Minibinder variants against Methanocaldococcus jannaschii MJ1027

The target was the uncharacterized protein MJ1027: MLFMKYEGEIAIGPVHPTMLEPHRLRLFIEDEIIKEAELVIGVNYRGIELIMEGLPPEKISILSEKICGICSHIHVWCNVTVTERGCDIEVPERAEYIRAIVEELERLHSHMLLFGHAFEVLGFETMAFRAFMIREPIMQILGEITGGRAQYSCPIIGGIRPRCNIKESKIPALLERLEKFEENLKKLLERTVNDPMIMSRIKDVGVLDKKTAKKLHALGPTARGSGIHSDMRKMGQVPVYDNFEFEEIVFDDGDVFSRLAVRFYECFESVKIIRQGLKDLPNLDKRIYNPNYELKEFKPIDVYNEAQRGQVYYSYGLDENGRVRQVKIRTPTATNLACMEAILPGHHVSDAELIIASCDPCFTCTDRMIVVKENKI

The starting minibinder had this sequence: STIKITVRVETNGKTTRFTYEIKSPRELLELLERLKELMWKYGAEKLTVTVETDDPELVEQFAEHFEWMLRDYGFKEVRITYEGNKLTIRAE

Predicted structure:
Amino acid sequence: MLFMKYEGEIAIGPVHPTMLEPHRLRLFIEDEIIKEAELVIGVNYRGIELIMEGLPPEKISILSEKICGICSHIHVWCNVTVTERGCDIEVPERAEYIRAIVEELERLHSHMLLFGHAFEVLGFETMAFRAFMIREPIMQILGEITGGRAQYSCPIIGGIRPRCNIKESKIPALLERLEKFEENLKKLLERTVNDPMIMSRIKDVGVLDKKTAKKLHALGPTARGSGIHSDMRKMGQVPVYDNFEFEEIVFDDGDVFSRLAVRFYECFESVKIIRQGLKDLPNLDKRIYNPNYELKEFKPIDVYNEAQRGQVYYSYGLDENGRVRQVKIRTPTATNLACMEAILPGHHVSDAELIIASCDPCFTCTDRMIVVKENKI
Amino acid sequence: STIKITVRVETNGKTTRFTYEIKSPRELLELLERLKELMWKYGAEKLTVTVETDDPELVEQFAEHFEWMLRDYGFKEVRITYEGNKLTIRAE
Repeated sequence: MLFMKYEGEIAIGPVHPTMLEPHRLRLFIEDEIIKEAELVIGVNYRGIELIMEGLPPEKISILSEKICGICSHIHVWCNVTVTERGCDIEVPERAEYIRAIVEELERLHSHMLLFGHAFEVLGFETMAFRAFMIREPIMQILGEITGGRAQYSCPIIGGIRPRCNIKESKIPALLERLEKFEENLKKLLERTVNDPMIMSRIKDVGVLDKKTAKKLHALGPTARGSGIHSDMRKMGQVPVYDNFEFEEIVFDDGDVFSRLAVRFYECFESVKIIRQGLKDLPNLDKRIYNPNYELKEFKPIDVYNEAQRGQVYYSYGLDENGRVRQVKIRTPTATNLACMEAILPGHHVSDAELIIASCDPCFTCTDRMIVVKENKI
Repeated sequence: STIKITVRVETNGKTTRFTYEIKSPRELLELLERLKELMWKYGAEKLTVTVETDDPELVEQFAEHFEWMLRDYGFKEVRITYEGNKLTIRAE
């Protein structure tokens, strides 16, 4: 019998100015069934850590912002937190609230982008259009708070930039806009779960079982879709979140549906966090910045936070000259890509894009998810 | 299905007009990004969005979401007109 063998590559993540080579997922296909998936990791991530060595910590924020085009705020927040904790710098409570509000807005727009892409991959274009249109007001709110259309740093060492302070007079309108977003999100969820054609394509597909997810150290919604309780916001790693009532969303089946459902319900939890934060702001001290801090030498410390794709880890110290040393940065991207290696074998090639989308690789450059080439033996 | 979206932005006495023939939802994102760029860089005194499509569900969806989006941009008056397969949303 003649076998038809194919090899495909999927570029994952944006082509970032500091990442010269994106991650790739190579598929080995026989008779339209995926036999093997191989992650080819882009090597320039260590280059970012090397570039950061020896710089003042303020300059690390600029580089951190450029690591991920969709999640730049969480990177800047992690960076300033390393220095703040290492130097015992007190951050005003209002600044920590605004940092969390901006992060939850970032989570909203990132999850909405994923839903639109997933619907597009499934061929439900009307639903994809809905997701993208629902998302746009969140982008507008972010731009108003951060002062720019592009990712723009809100956190600074010791607080937030003055332009990022949320005026109390704007809070009623922000709450109303958030309520309208929540209404449209409910409609989107209802149409999704009540559509048998959508459900038949996402339920019981691309299963990542709990044991495999643990073995591969899955992070974020990918892990929480497989029954793993792991959210840095709930584990005491980000103290400001102790002020908000919200739930960790976990599903057990590990299928495409579960990974999408975690993200859908996380959006409602993000809305709850933002609403509580906005309502609390008028009662907080008005300070947004600590001007009286001093940088000190410190040995490397670890900082964790929860990006929309999962755990982000920053570690470094400062030397006697106030220069950053021993930089380590970990994001969930490589780990979650490894989970795709485990999920994809045994699936029909037509399911590959959906399974990959459900693990949320960076979408800003992923409209070319699969390249399939015939390889004759 | 064929979707054609024309945007007309009037700011500082100048008119910018661009048209997208939308073949995929990704192209809607490109249009929204371009509109967002113009609004943040220059603002707008008047904005007109014209949607031409033969899909009646998309006409209703675009009308609802563009009206919401334009009010969110801060336009105080948003008017929607329908003419055959053509939806026009005007904001000022």

All structures and outcomes here were predicted computationally, and nothing was measured.

Following W68Y, in its second helix, the binder was predicted to bind less tightly than the starting design. Trp68 had rested against the target's Pro137, Lys180 and Phe181, whereas the tyrosine variant could not be placed reliably. The smaller ring probably covered this patch less well, and Trp68 stayed.

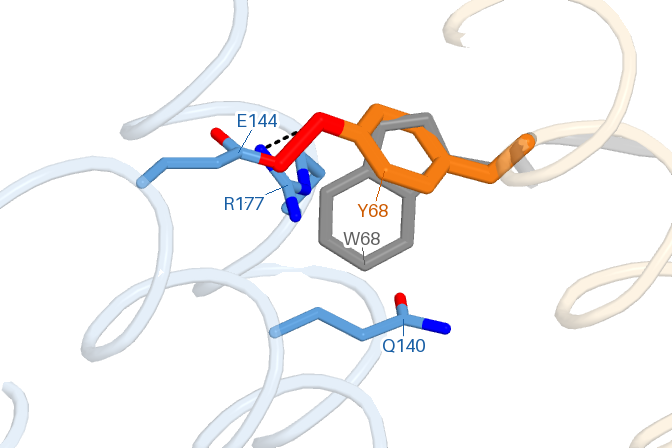
W68Y near target Gln140, Glu144 and Arg177, with the old binder overlaid on the new pose (old side chain gray, new orange, target residues blue). Each close-up shows one of several predicted models, with close polar atoms joined by dashes; the text counts only contacts that most of the models share.

For this binder, M69K was predicted to hinder binding severely. Met69, also in the second helix, had lain against target Glu136. Although lysine could in principle pair with that glutamate, no dependable pose emerged, perhaps because the site was too enclosed for a charge. The substitution was dropped.

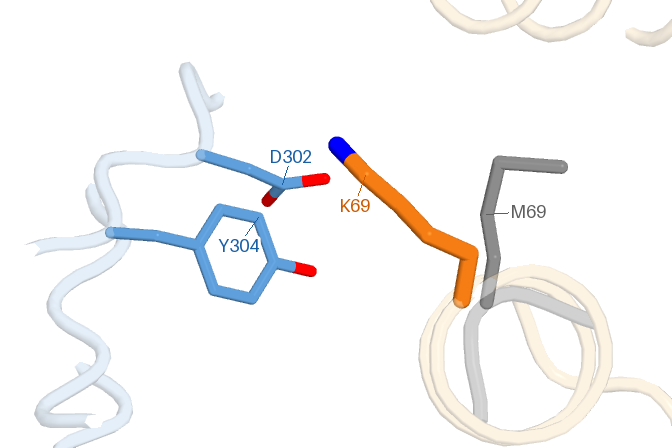
M69K with target Asp302 and Tyr304, the old binder overlaid on the new pose.

Due to Y73S, the modelled interaction was badly undermined. Binder Tyr73, a turn further along, had leaned on target Gln140, and the serine variant had no trustworthy placement. Serine was presumably too short to replace the ring, so the starting design remained the running best.

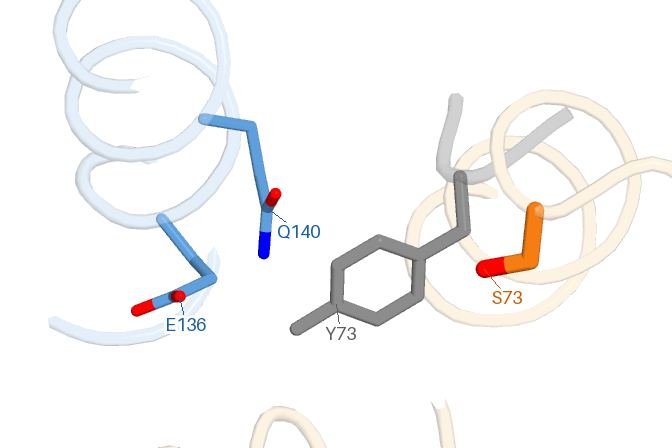
Y73S with target Glu136 and Gln140.

Incorporating M69I was predicted to boost affinity. Where methionine had met only target Glu136, isoleucine also reached Met133 and Pro137. Binder Phe62 gained contact with target Met133 and binder Trp68 with target Asn184, although binder Glu57 lost its salt bridge to target Arg191. A branched hydrophobic side chain seemed to fit this helical surface more snugly, and the variant became the running best.

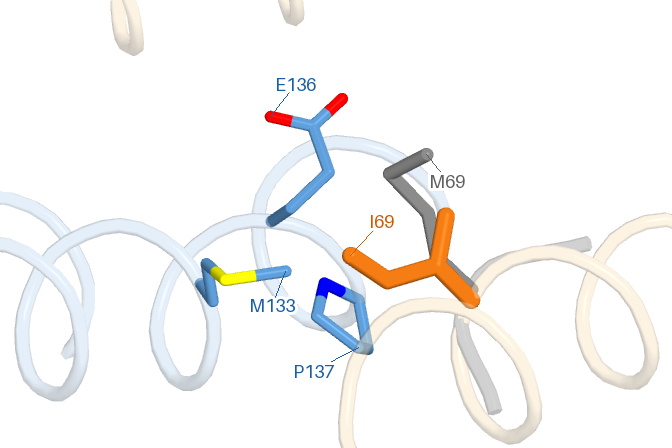
M69I with target Met133, Glu136 and Pro137.

The thing to know about D72M is that it weakened the predicted interaction. Asp72, in the binder's second helix, had formed a salt bridge with target Arg177. Methionine touched Pro137, Gln140, Ile141 and Arg177 on the target, but this wider contact apparently did not repay the lost charge pair. It was not kept.

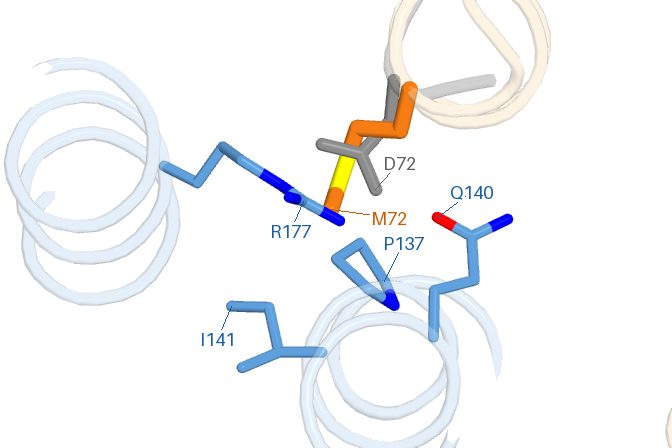
D72M with target Pro137, Gln140, Ile141 and Arg177.

Following E37Q, in the first helix, the binder was expected to bind far less tightly than the running best. Glu37 had lain against target Arg149 in a salt bridge, and with glutamine the pose became uncertain. The two side chains are similar in size, which suggested that the negative charge mattered. Glu37 was retained.

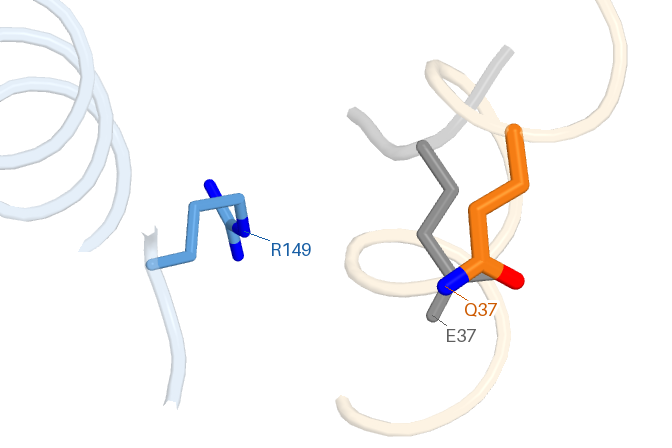
E37Q with target Arg149.

For this binder, F66L greatly hindered predicted binding and was discarded. Phe66, in the second helix, had pressed against target Met133, while the leucine variant found no reliable pose. Aromatic rings pack well with methionine, and a smaller aliphatic group may have left a gap there or in the binder's core.

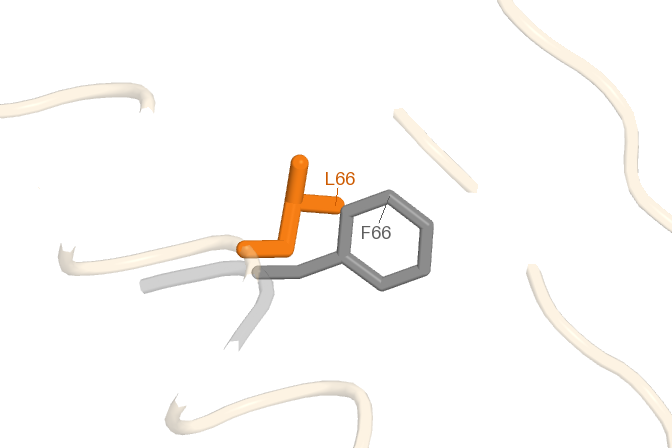
F66L, with the old binder overlaid on the new pose and no target residue near enough to draw.

Due to D72A, the computed interaction was probably undermined. Alanine gave up the salt bridge to target Arg177 and only grazed that residue, Gln140 and Glu144. Though less certain, the result agreed with D72M in suggesting that an acid was useful here. The running best still carried only M69I.

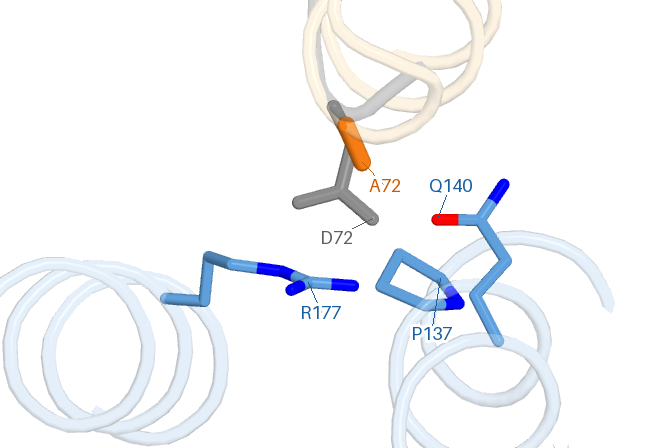
D72A with target Pro137, Gln140 and Arg177.

Incorporating D72E boosted predicted affinity greatly. Glutamate preserved the salt bridge to target Arg177 and added contact with target Pro137. Its extra methylene plausibly let it pack and pair charges at once, which neither methionine nor alanine could do. D72E joined M69I in the running best.

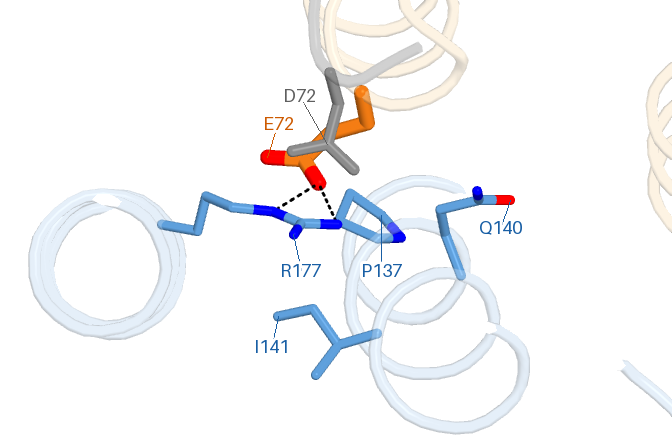
D72E with target Pro137, Gln140, Ile141 and Arg177.

The thing to know about K36R and H65Y, made together, is that they strengthened the modelled interaction by a wide margin. In the binder's first helix, Arg36 kept lysine's contact with target Met139 and added a salt bridge to target Glu136, despite approaching the target's like-charged Arg135. In the second helix, His65 had touched target Met133, while Tyr65 spread across Arg130, Met133 and Ile134. Either the charge pair or the larger ring could have been responsible, and both substitutions were carried forward.

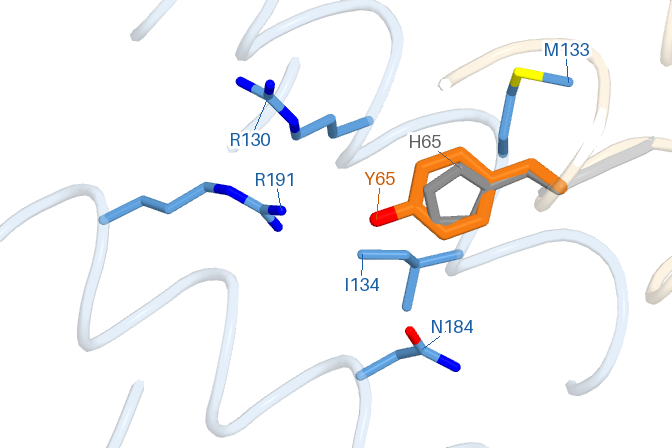
H65Y with target Arg130, Met133, Ile134, Asn184 and Arg191.

Following S24K, the binder was predicted to bind about as tightly as the running best. Ser24, in a binder loop, had only skimmed target Glu120, Glu125 and Phe129, and lysine merely brushed Glu120 without forming a salt bridge. The position appeared peripheral, and serine stayed.

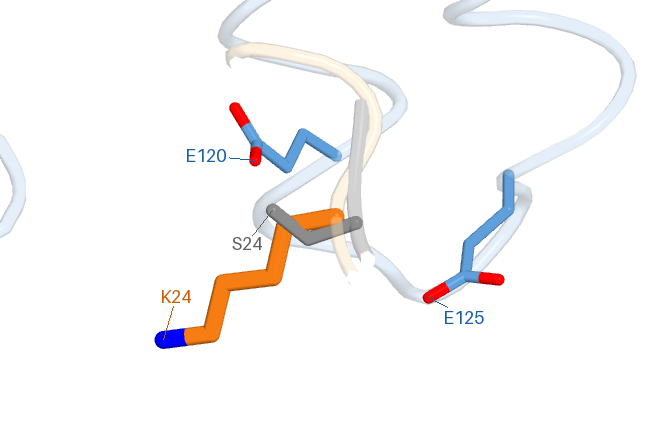
S24K with target Glu120 and Glu125.

For this binder, R26Y was essentially binding-neutral in the prediction. Arg26, in the first helix, had made a hydrogen bond to target His117 and a salt bridge to target Glu120. Tyrosine kept the hydrogen bond and still touched Glu120, but exchanged the charge pair for packing against target Phe132. The trade seemed even, and Arg26 was retained.

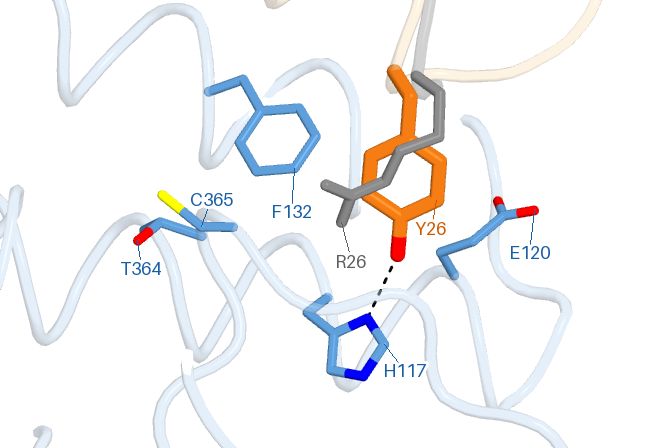
R26Y with target His117, Glu120, Phe132, Thr364 and Cys365.

Due to P25D, the predicted interaction was sharply undermined. Pro25, early in the binder's first helix, had nestled among target Glu120, Glu125, Ala128, Phe129 and Phe132. Aspartate gained a hydrogen bond to target His117, but lost Glu125, Ala128 and Phe129 and put a negative charge beside Glu120. Repulsion and poorer packing likely both contributed, and proline stayed.

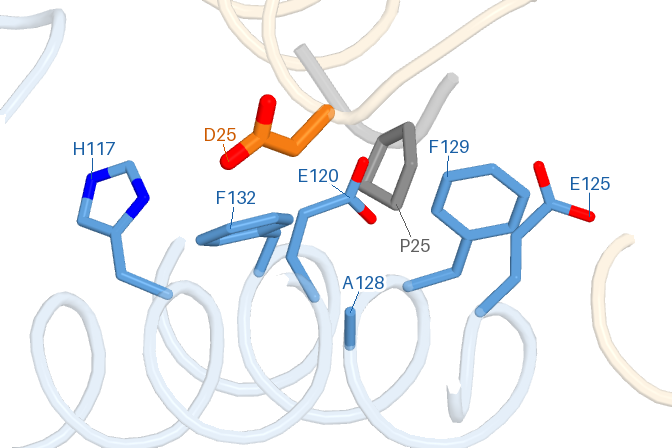
P25D with target His117, Glu120, Glu125, Ala128, Phe129 and Phe132.

Incorporating L58P and Y65H, both in the second helix, was predicted to reduce affinity steeply. Binder Leu58 had contacted target Phe129, and binder Tyr65 had covered target Arg130, Met133 and Ile134. The variant could not be positioned with confidence and was dropped. Proline may have distorted the helix while histidine gave up packing, but their effects were not separated.

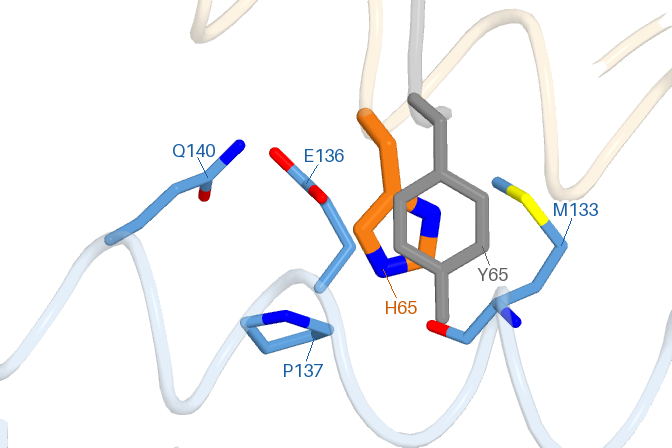
Y65H with target Met133, Glu136, Pro137 and Gln140, the old binder overlaid on the new pose.

The best design overall carried K36R, H65Y, M69I and D72E, and was predicted to bind far better than the start: STIKITVRVETNGKTTRFTYEIKSPRELLELLERLRELMWKYGAEKLTVTVETDDPELVEQFAEYFEWILREYGFKEVRITYEGNKLTIRAE

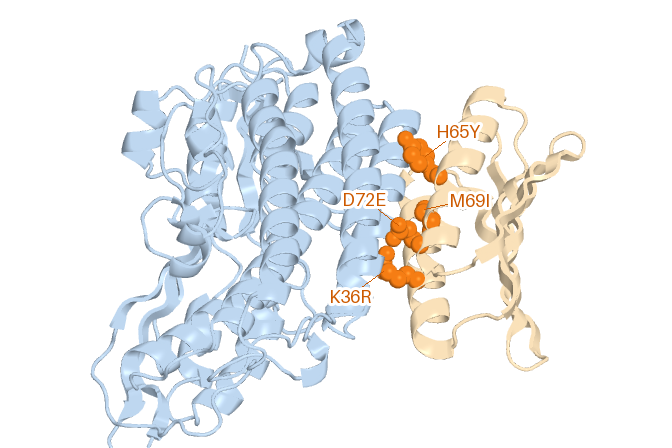
The final complex, with the target pale blue, the binder pale orange and side chains that differ from the start as orange spheres.

The predictions favored a binder that covered target Phe129, Phe132, Met133 and Pro137 with nonpolar side chains. Binder Pro25, Leu28, Leu29 and Leu32 supplied these from the first helix, and Leu58, Phe62, Phe66, Trp68 and Ile69 from the second. Large aromatics were preferred at binder positions 66, 68 and 73, and a branched hydrophobe at 69. Around that core, the models favored binder Glu37 facing target Arg149 and binder Glu72 facing target Arg177, along with the binder's Arg36 and Tyr65 taken as a pair. Binder positions 24 and 26 tolerated the substitutions tried.

The binder changes predicted to be worth avoiding were shrinking the interface aromatics, neutralizing the acids at 37 or 72, placing lysine at 69 or aspartate at 25, and combining proline at 58 with histidine at 65.